User: What is the target?

Expert: It is a bacterial protein annotated as an aromatic ring hydroxylase, possibly a single domain of it. The binder is a 118-residue nanobody.

User: Here are the sequences.

Target: MIHESTVLDALMDVIDPELGINIVDLGLIYGIEIDEEGDDRGISIQFTLTYPGCPVGDLIQSEIVRVVTEATGLPVGATIIWNPPWNMERMSEAARLELGYPI

Starting nanobody: QVQLVESGGGLVQPGGSLRLSCAASGFTFSGYPMNWYRQVPGQGLEWVTSIGLLGKTLYADSVKGRFTVSRDNPKSTVSLQMNSLKPEDTGVYYCMAIHIADLGAVHWGQGTQVTVSS

The two are predicted to dock like this:
Amino acid sequence: MIHESTVLDALMDVIDPELGINIVDLGLIYGIEIDEEGDDRGISIQFTLTYPGCPVGDLIQSEIVRVVTEATGLPVGATIIWNPPWNMERMSEAARLELGYPI
Amino acid sequence: QVQLVESGGGLVQPGGSLRLSCAASGFTFSGYPMNWYRQVPGQGLEWVTSIGLLGKTLYADSVKGRFTVSRDNPKSTVSLQMNSLKPEDTGVYYCMAIHIADLGAVHWGQGTQVTVSS
């Protein structure tokens, strides 16, 4: 049985290279769906980027698929979504502090 | 009124070095993570390196050990020292500023051409 926390822990290894912060602490993960059995076996990850047109979007998507596949052994799909738009309030307090913003 | 102006590009032989500079104006430079990208002929933009507000640096695997990014906040500049250049490093190099507290605050320079050819 794969818990959502296993997927989140793997996702913390994915770094937004423009900012140097993992995508979980940046608040880029909007949804995780885990199906371990049946015809729909796999993991679906919904994520976003800090702005539209970000050139590293494909890199981030590929890294999501790679780390979650390695951690779970299941087929993984990662879908970018833009609504709602990302904003700074989605970041953890630790991420805001690491980037030098007041909390 | 925001401007990022790259300079220092040129033609160099394989194994050579170049130092790129990016001069920033029209915004509070110290509040922005800075990035270098390159446009390789026939390919999309490739992220090269970043330097954060507090000086943390990251590099693409293809340039680690050869490229060094630095910033000078009093002078509002970011620099890219490129050593051991290869033909694969040929492209237009852009600096970019992103301020994540303000959606849409992404600023690009005009680019400077780097050509590595024998």

Where is the site?

Expert: It consists mostly of target loops, including P17 to G20, T50, Y51, P55, V56 and W86, with helical residues such as E98 and L99. The nanobody meets it with all three CDR loops and part of its framework. Numbering runs sequentially along each chain, without an antibody scheme.

Every structure here, and every gain, loss or lack of change, is a computed estimate rather than a measurement. Each variant is compared with the reference, the best design up to that point.

User: What does L54I+I100D do to the starting design?

Expert: L54 in CDR2 grazes target E98, while I100 in CDR3 rests against target L19, W86 and L99. The pair is computed to be strongly unfavorable, and no reliable pose emerges. A carboxylate among those hydrophobic residues is the likely problem, though the substitutions are not separated.

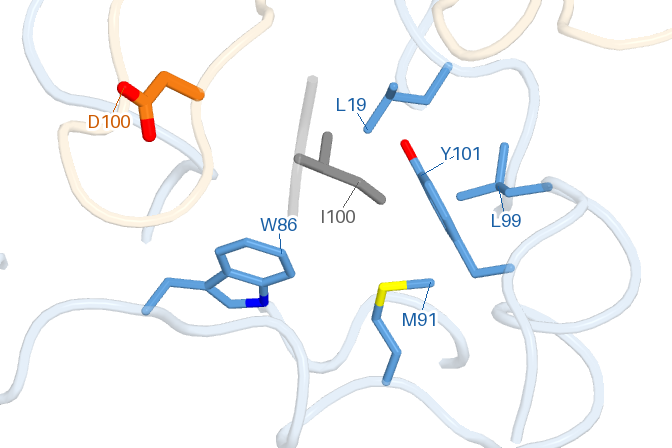
I100D overlaid on the reference pose near target L19, W86 and L99, with the old side chain gray, the new one orange and target residues blue. The close-ups each come from a single predicted structure, whose polar contacts are dashed; the text goes by what most predictions agree on, which may be fewer bonds.

User: And L103N?

Expert: L103 in CDR3 lies against target W86. This substitution is computed to be favorable and gives the new reference. N103 only brushes target T50, W86 and N87, while binder I100 gains contact with target M88. An amide may suit this partly polar edge better than leucine does.

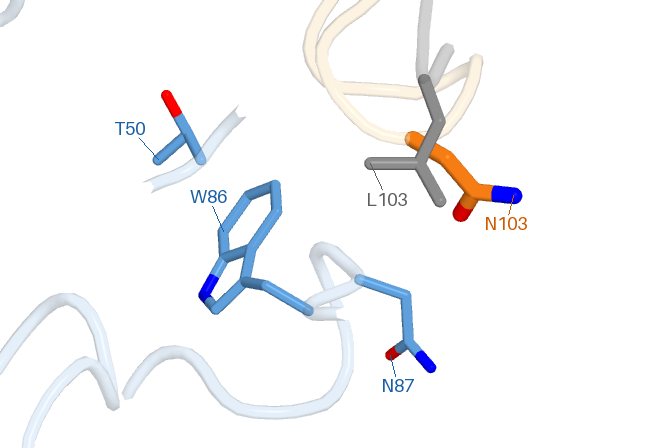
L103N with target T50, W86 and N87.

User: What about A101G?

Expert: A101 in CDR3 just reaches target M88. Removing its methyl group is computed to be highly unfavorable, leaving the placement uncertain. So light a contact hardly explains that, but glycine may make the loop too flexible.

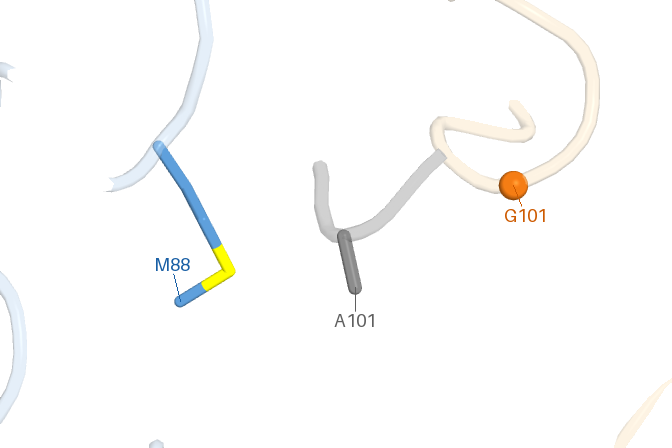
A101G overlaid on the reference pose near target M88.

User: How does L53V+V106M fare?

Expert: L53 in CDR2 touches target L99 and Y101, and V106 in CDR3 touches target Y51. Together they are computed to be strongly unfavorable. The pose shifts: M106 still meets Y51, but V53 now lies against target L19 and forms a backbone-to-backbone hydrogen bond with target E18. Binder N35 and Y37 lose their hydrogen bonds to E18, which may account for some of the cost. Either substitution could cause the shift.

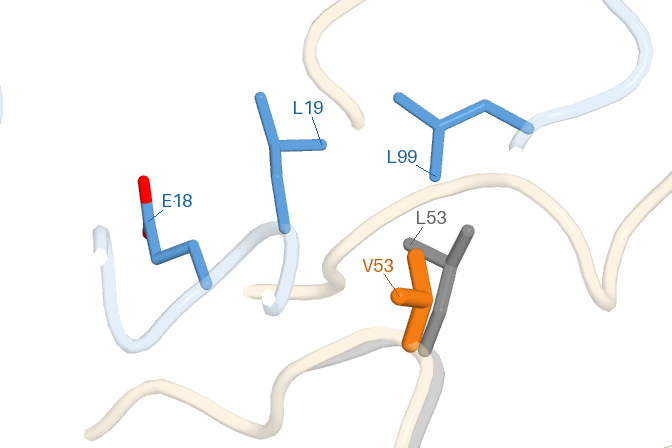
L53V with target E18, L19 and L99, the old binder overlaid on the new pose.

User: What happens with I98F?

Expert: I98 in CDR3 sits against target E18 and L19. Phenylalanine here is computed to be very unfavorable, with no dependable complex. Its broad, rigid ring may not fit this space.

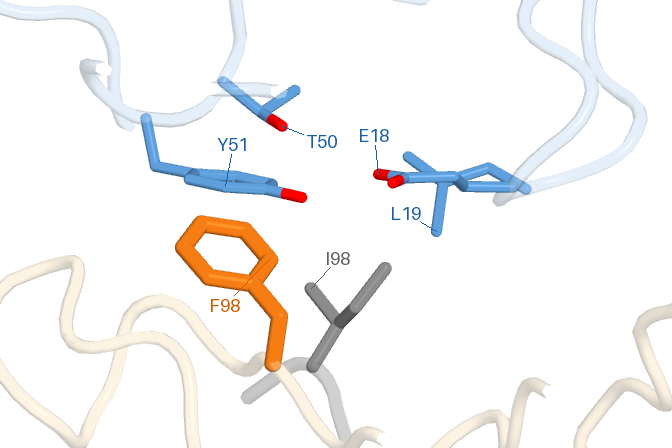
I98F overlaid on the reference pose near target E18, L19, T50 and Y51.

User: And P33K+I100E?

Expert: P33 in CDR1 contacts target L19, and binder I100 now touches target L19, W86, M88 and Y101. The combination is computed to be strongly unfavorable and yields no trustworthy pose. Both substitutions bring charge to a hydrophobic surface, so either could be responsible.

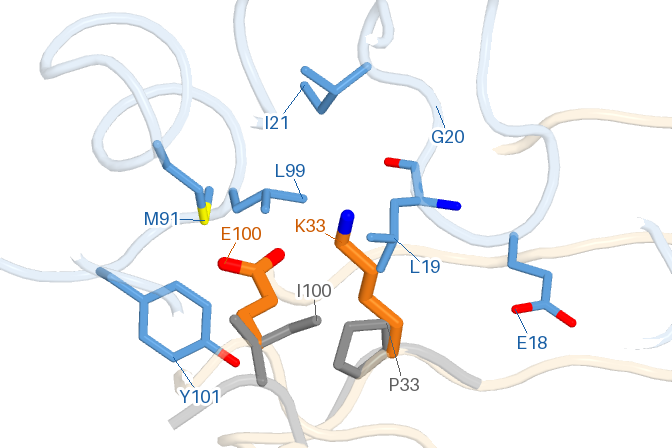
P33K+I100E overlaid on the reference pose near target E18, L19, L99 and Y101.

User: What does A101W do?

Expert: It replaces the alanine that grazes target M88, and is computed to be unfavorable. W101 does press against target M88 and Y101, so the contacts do not explain the loss. Given the glycine result too, alanine may simply suit this loop's shape.

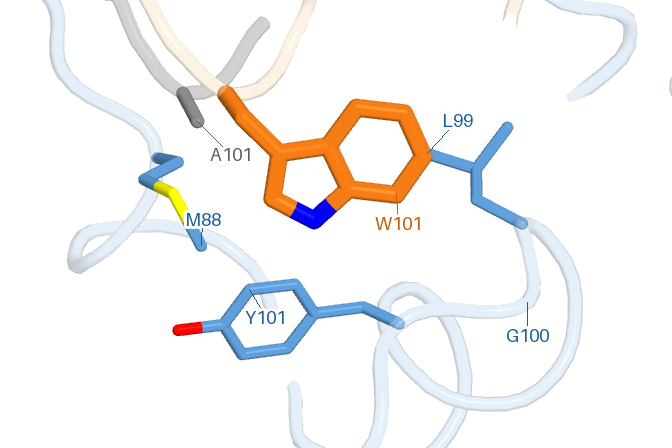
A101W with target M88, L99, G100 and Y101.

User: What about I100A?

Expert: This trims the side chain that touches target L19, W86, M88 and Y101. The change is computed to be highly unfavorable, and the binder has no well-defined position. No charge is added here, so hydrophobic bulk itself seems necessary, which also fits both acidic variants.

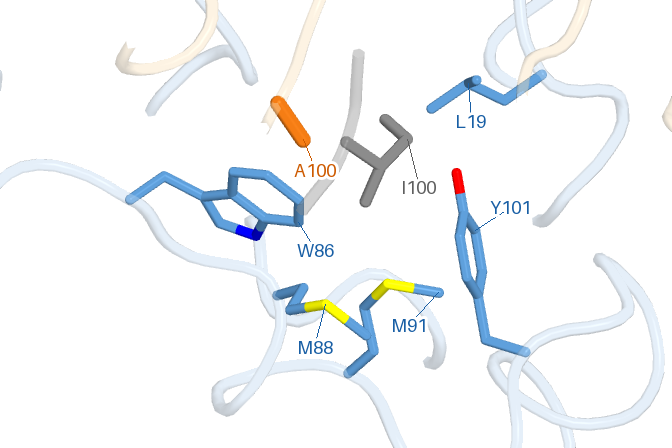
I100A overlaid on the reference pose near target L19, W86, M88 and Y101.

User: And S50V?

Expert: S50 in CDR2 hydrogen-bonds to the backbone of target P17 and touches target E18. Valine is computed to be strongly unfavorable, without a credible pose. It lacks the hydroxyl and adds a branch, probably a poor match for polar backbone at close range.

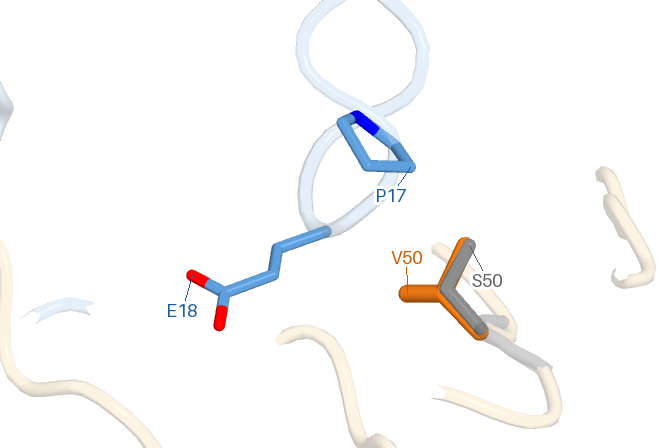
S50V overlaid on the reference pose near target P17 and E18.

User: How does V106L fare?

Expert: V106 rests on target Y51. Lengthening it to leucine is computed to be very unfavorable, and no reliable arrangement is found. A short, branched side chain may be needed here, consistent with the earlier variant containing methionine.

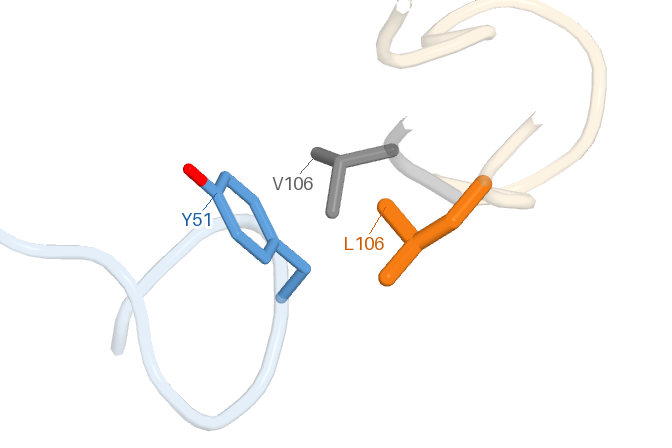
V106L with target Y51.

User: What happens with P33F?

Expert: The proline touches only target L19. Phenylalanine is computed to be favorable, so the reference now carries L103N+P33F. F33 keeps L19 and also reaches target L99 and Y101, while binder I98 gains target Y51. Covering more hydrophobic surface plausibly outweighs the losses, which include the hydrogen bond from binder N35 to the target E18 backbone.

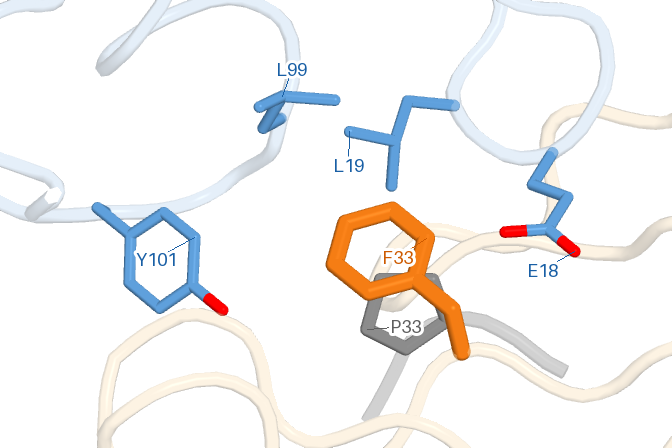
P33F with target E18, L19, L99 and Y101.

User: And G104S?

Expert: G104 in CDR3 skims target T50 and Y51. Adding a side chain is computed to be strongly unfavorable and leaves the pose unresolved. There may be no room, or the loop may need a backbone conformation that glycine adopts most easily.

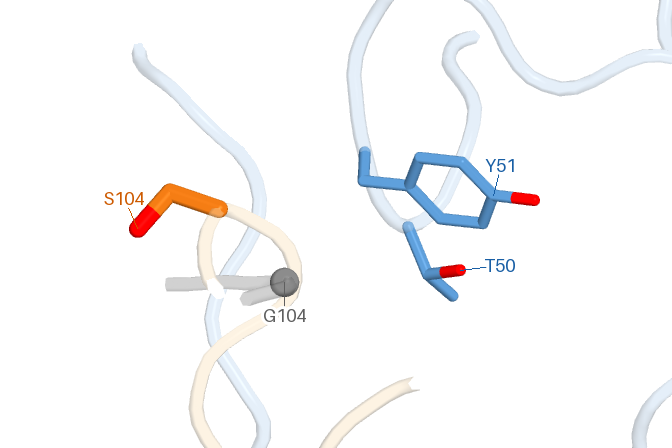
G104S overlaid on the reference pose near target T50 and Y51.

User: What about F33R?

Expert: F33 spans target L19, L99 and Y101. Arginine in its place is computed to be highly unfavorable. R33 contacts target E18 and L19 and hydrogen-bonds to their backbone, but no longer reaches L99 or Y101. Those bonds apparently cannot replace the ring's hydrophobic coverage.

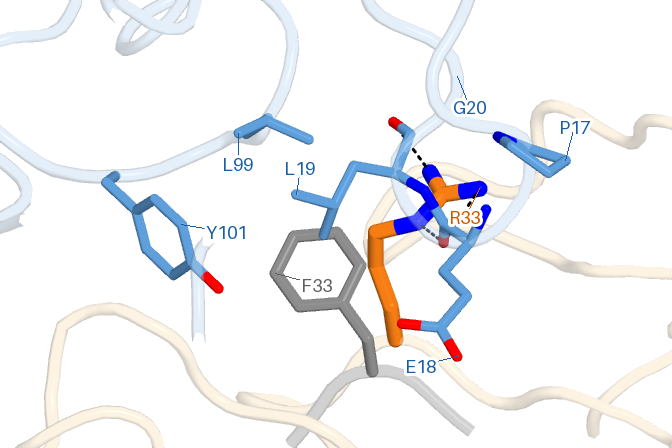
F33R with target E18, L19, L99 and Y101.

User: What does L54N+I98R do?

Expert: Binder L54 now touches target G100, and binder I98 touches target E18 and Y51. This pair is computed to be favorable, and both enter the reference. N54 lightly meets target E98, L99 and G100. R98 lies along target T50 and Y51, hydrogen-bonding to the side chain and backbone of T50. A flexible chain with a polar tip may succeed where phenylalanine does not, but neither substitution can be credited alone.

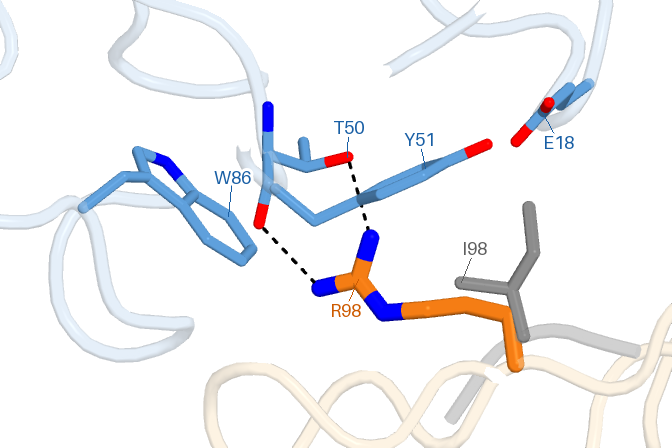
I98R with target E18, T50, Y51 and W86.

User: And L53I?

Expert: L53 leans on target Y101. Its isomer is computed to be favorable and is carried forward. I53 keeps the same partner, and binder N54 settles against target G100. Branching nearer the backbone may position CDR2 better, though the contacts change little.

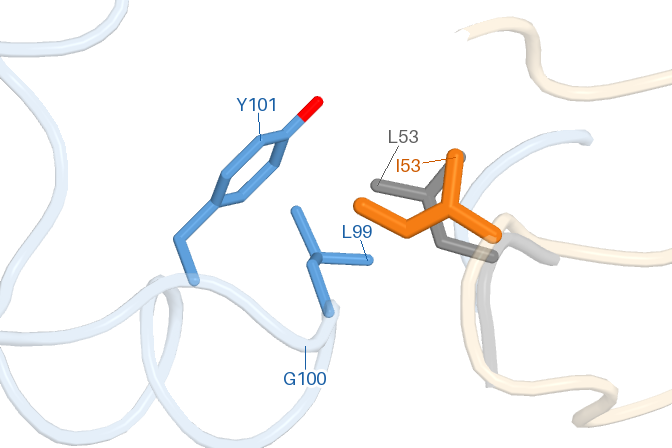
L53I with target L99, G100 and Y101.

User: How does S50H fare?

Expert: In this reference, S50 touches target E18 and hydrogen-bonds to its backbone. Histidine is computed to be unfavorable. H50 bonds to the backbone of target P17 and E18 and touches target L19, but binder F33 and I53 both lose target Y101. The larger side chain may tilt the binder, so with the valine result, this position seems to want something both small and polar.

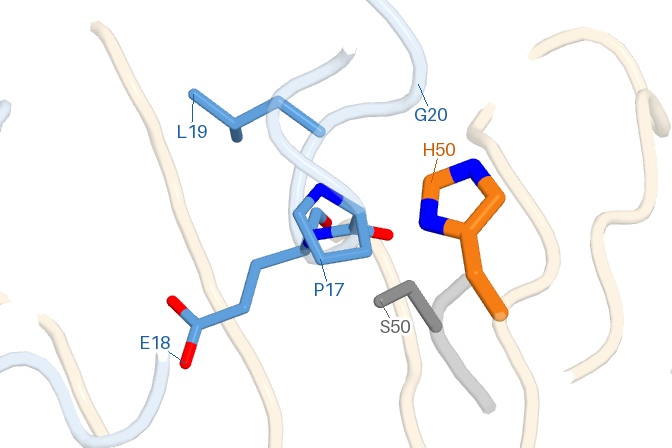
S50H with target P17, E18, L19 and G20.

User: What about L58T?

Expert: L58 in CDR2 covers target L19 and G20. Threonine is computed to be neutral, so the reference keeps leucine. T58 hydrogen-bonds to the backbone of target P17, and binder K56 to that of target G20, while binder Y37 and W47 lose packing against target E18. The gains and losses seem to cancel.

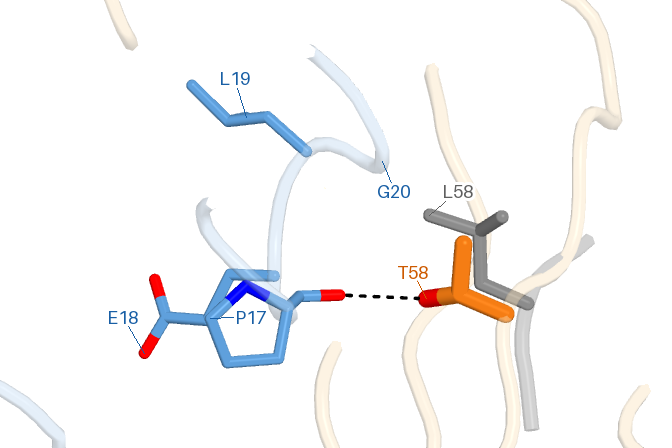
L58T with target P17, E18, L19 and G20.

User: And N35H+R98D?

Expert: N35 in CDR1 touches target E18, while binder R98 bonds to target T50 and lies against Y51. The double substitution is computed to be strongly unfavorable, with no convincing pose. Aspartate is probably too short to reach T50 and may repel E18, and histidine may crowd E18. Their effects cannot be separated.

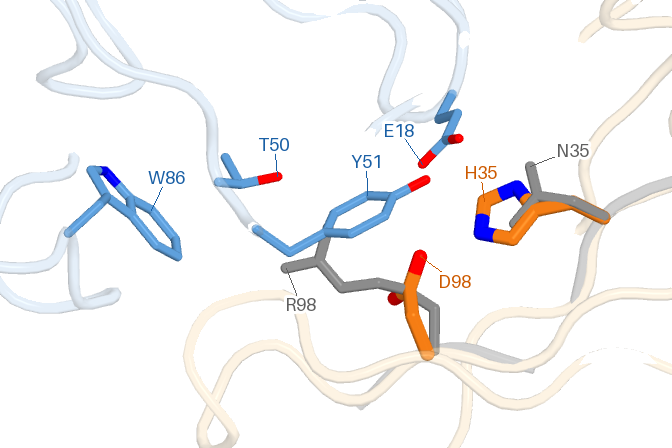
N35H+R98D overlaid on the reference pose near target E18, T50 and Y51.

User: What happens with K56Y+L58S?

Expert: K56 in CDR2 forms a salt bridge with target E98, and L58 covers target L19 and G20. Changing both is computed to be highly unfavorable. Y56 lies against target P17, L19 and G20, and both new residues hydrogen-bond to that loop's backbone. However, the salt bridge is gone and binder F33 loses target Y101. Since threonine is tolerated at 58, suspicion falls on losing the lysine, though serine is not tested alone.

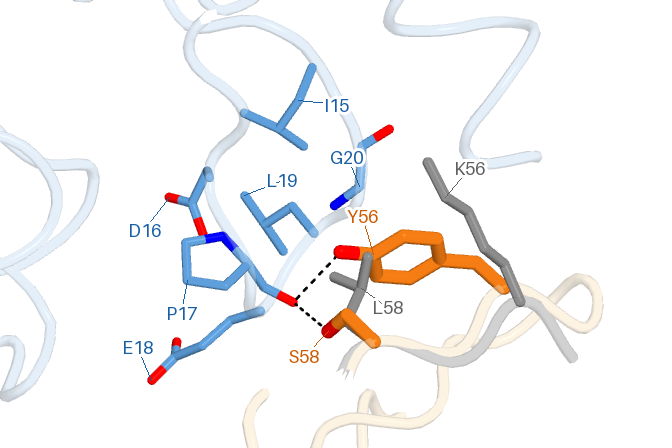
K56Y+L58S with target P17, E18, L19 and G20, the old binder overlaid on the new pose.

User: Which design is best overall?

Expert: It is the one with P33F+L53I+L54N+I98R+L103N. Relative to the start it is computed to be strongly favorable, and its interface is predicted with confidence, although real binding is unknown.

Final nanobody: QVQLVESGGGLVQPGGSLRLSCAASGFTFSGYFMNWYRQVPGQGLEWVTSIGINGKTLYADSVKGRFTVSRDNPKSTVSLQMNSLKPEDTGVYYCMARHIADNGAVHWGQGTQVTVSS

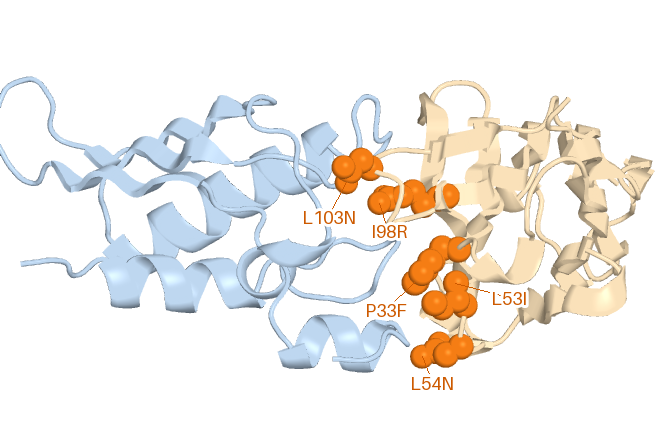
The final complex, with the target pale blue, the binder pale orange and side chains that differ from the start as orange spheres.

User: What does this target want from a binder?

Expert: The predictions favor hydrophobic cover for target L19, W86, L99 and Y101, supplied by an aromatic ring at binder position 33 and isoleucines at 53 and 100. Binder V106 rests on target Y51, and the unvaried framework residues L45, W47 and W108 meet target P55 or P17.

Around that core, they favor well-placed polar groups. Binder Y37 and the small S50 hydrogen-bond to target E18, K56 pairs with target E98, and R98 reaches target T50. Asparagines suit the edges, with N54 bonding to the target E98 backbone and N103 touching target N87, though N54 and R98 are supported only as a pair. Position 58 accepts leucine or threonine.

The predictions argue against charge at binder positions 33 and 100, shrinking I100, enlarging S50, G104 or V106, phenylalanine at 98, and glycine or tryptophan in place of A101. Extra hydrogen bonds are not enough in themselves, since several variants that gain them while losing contact with target Y101 fare worse.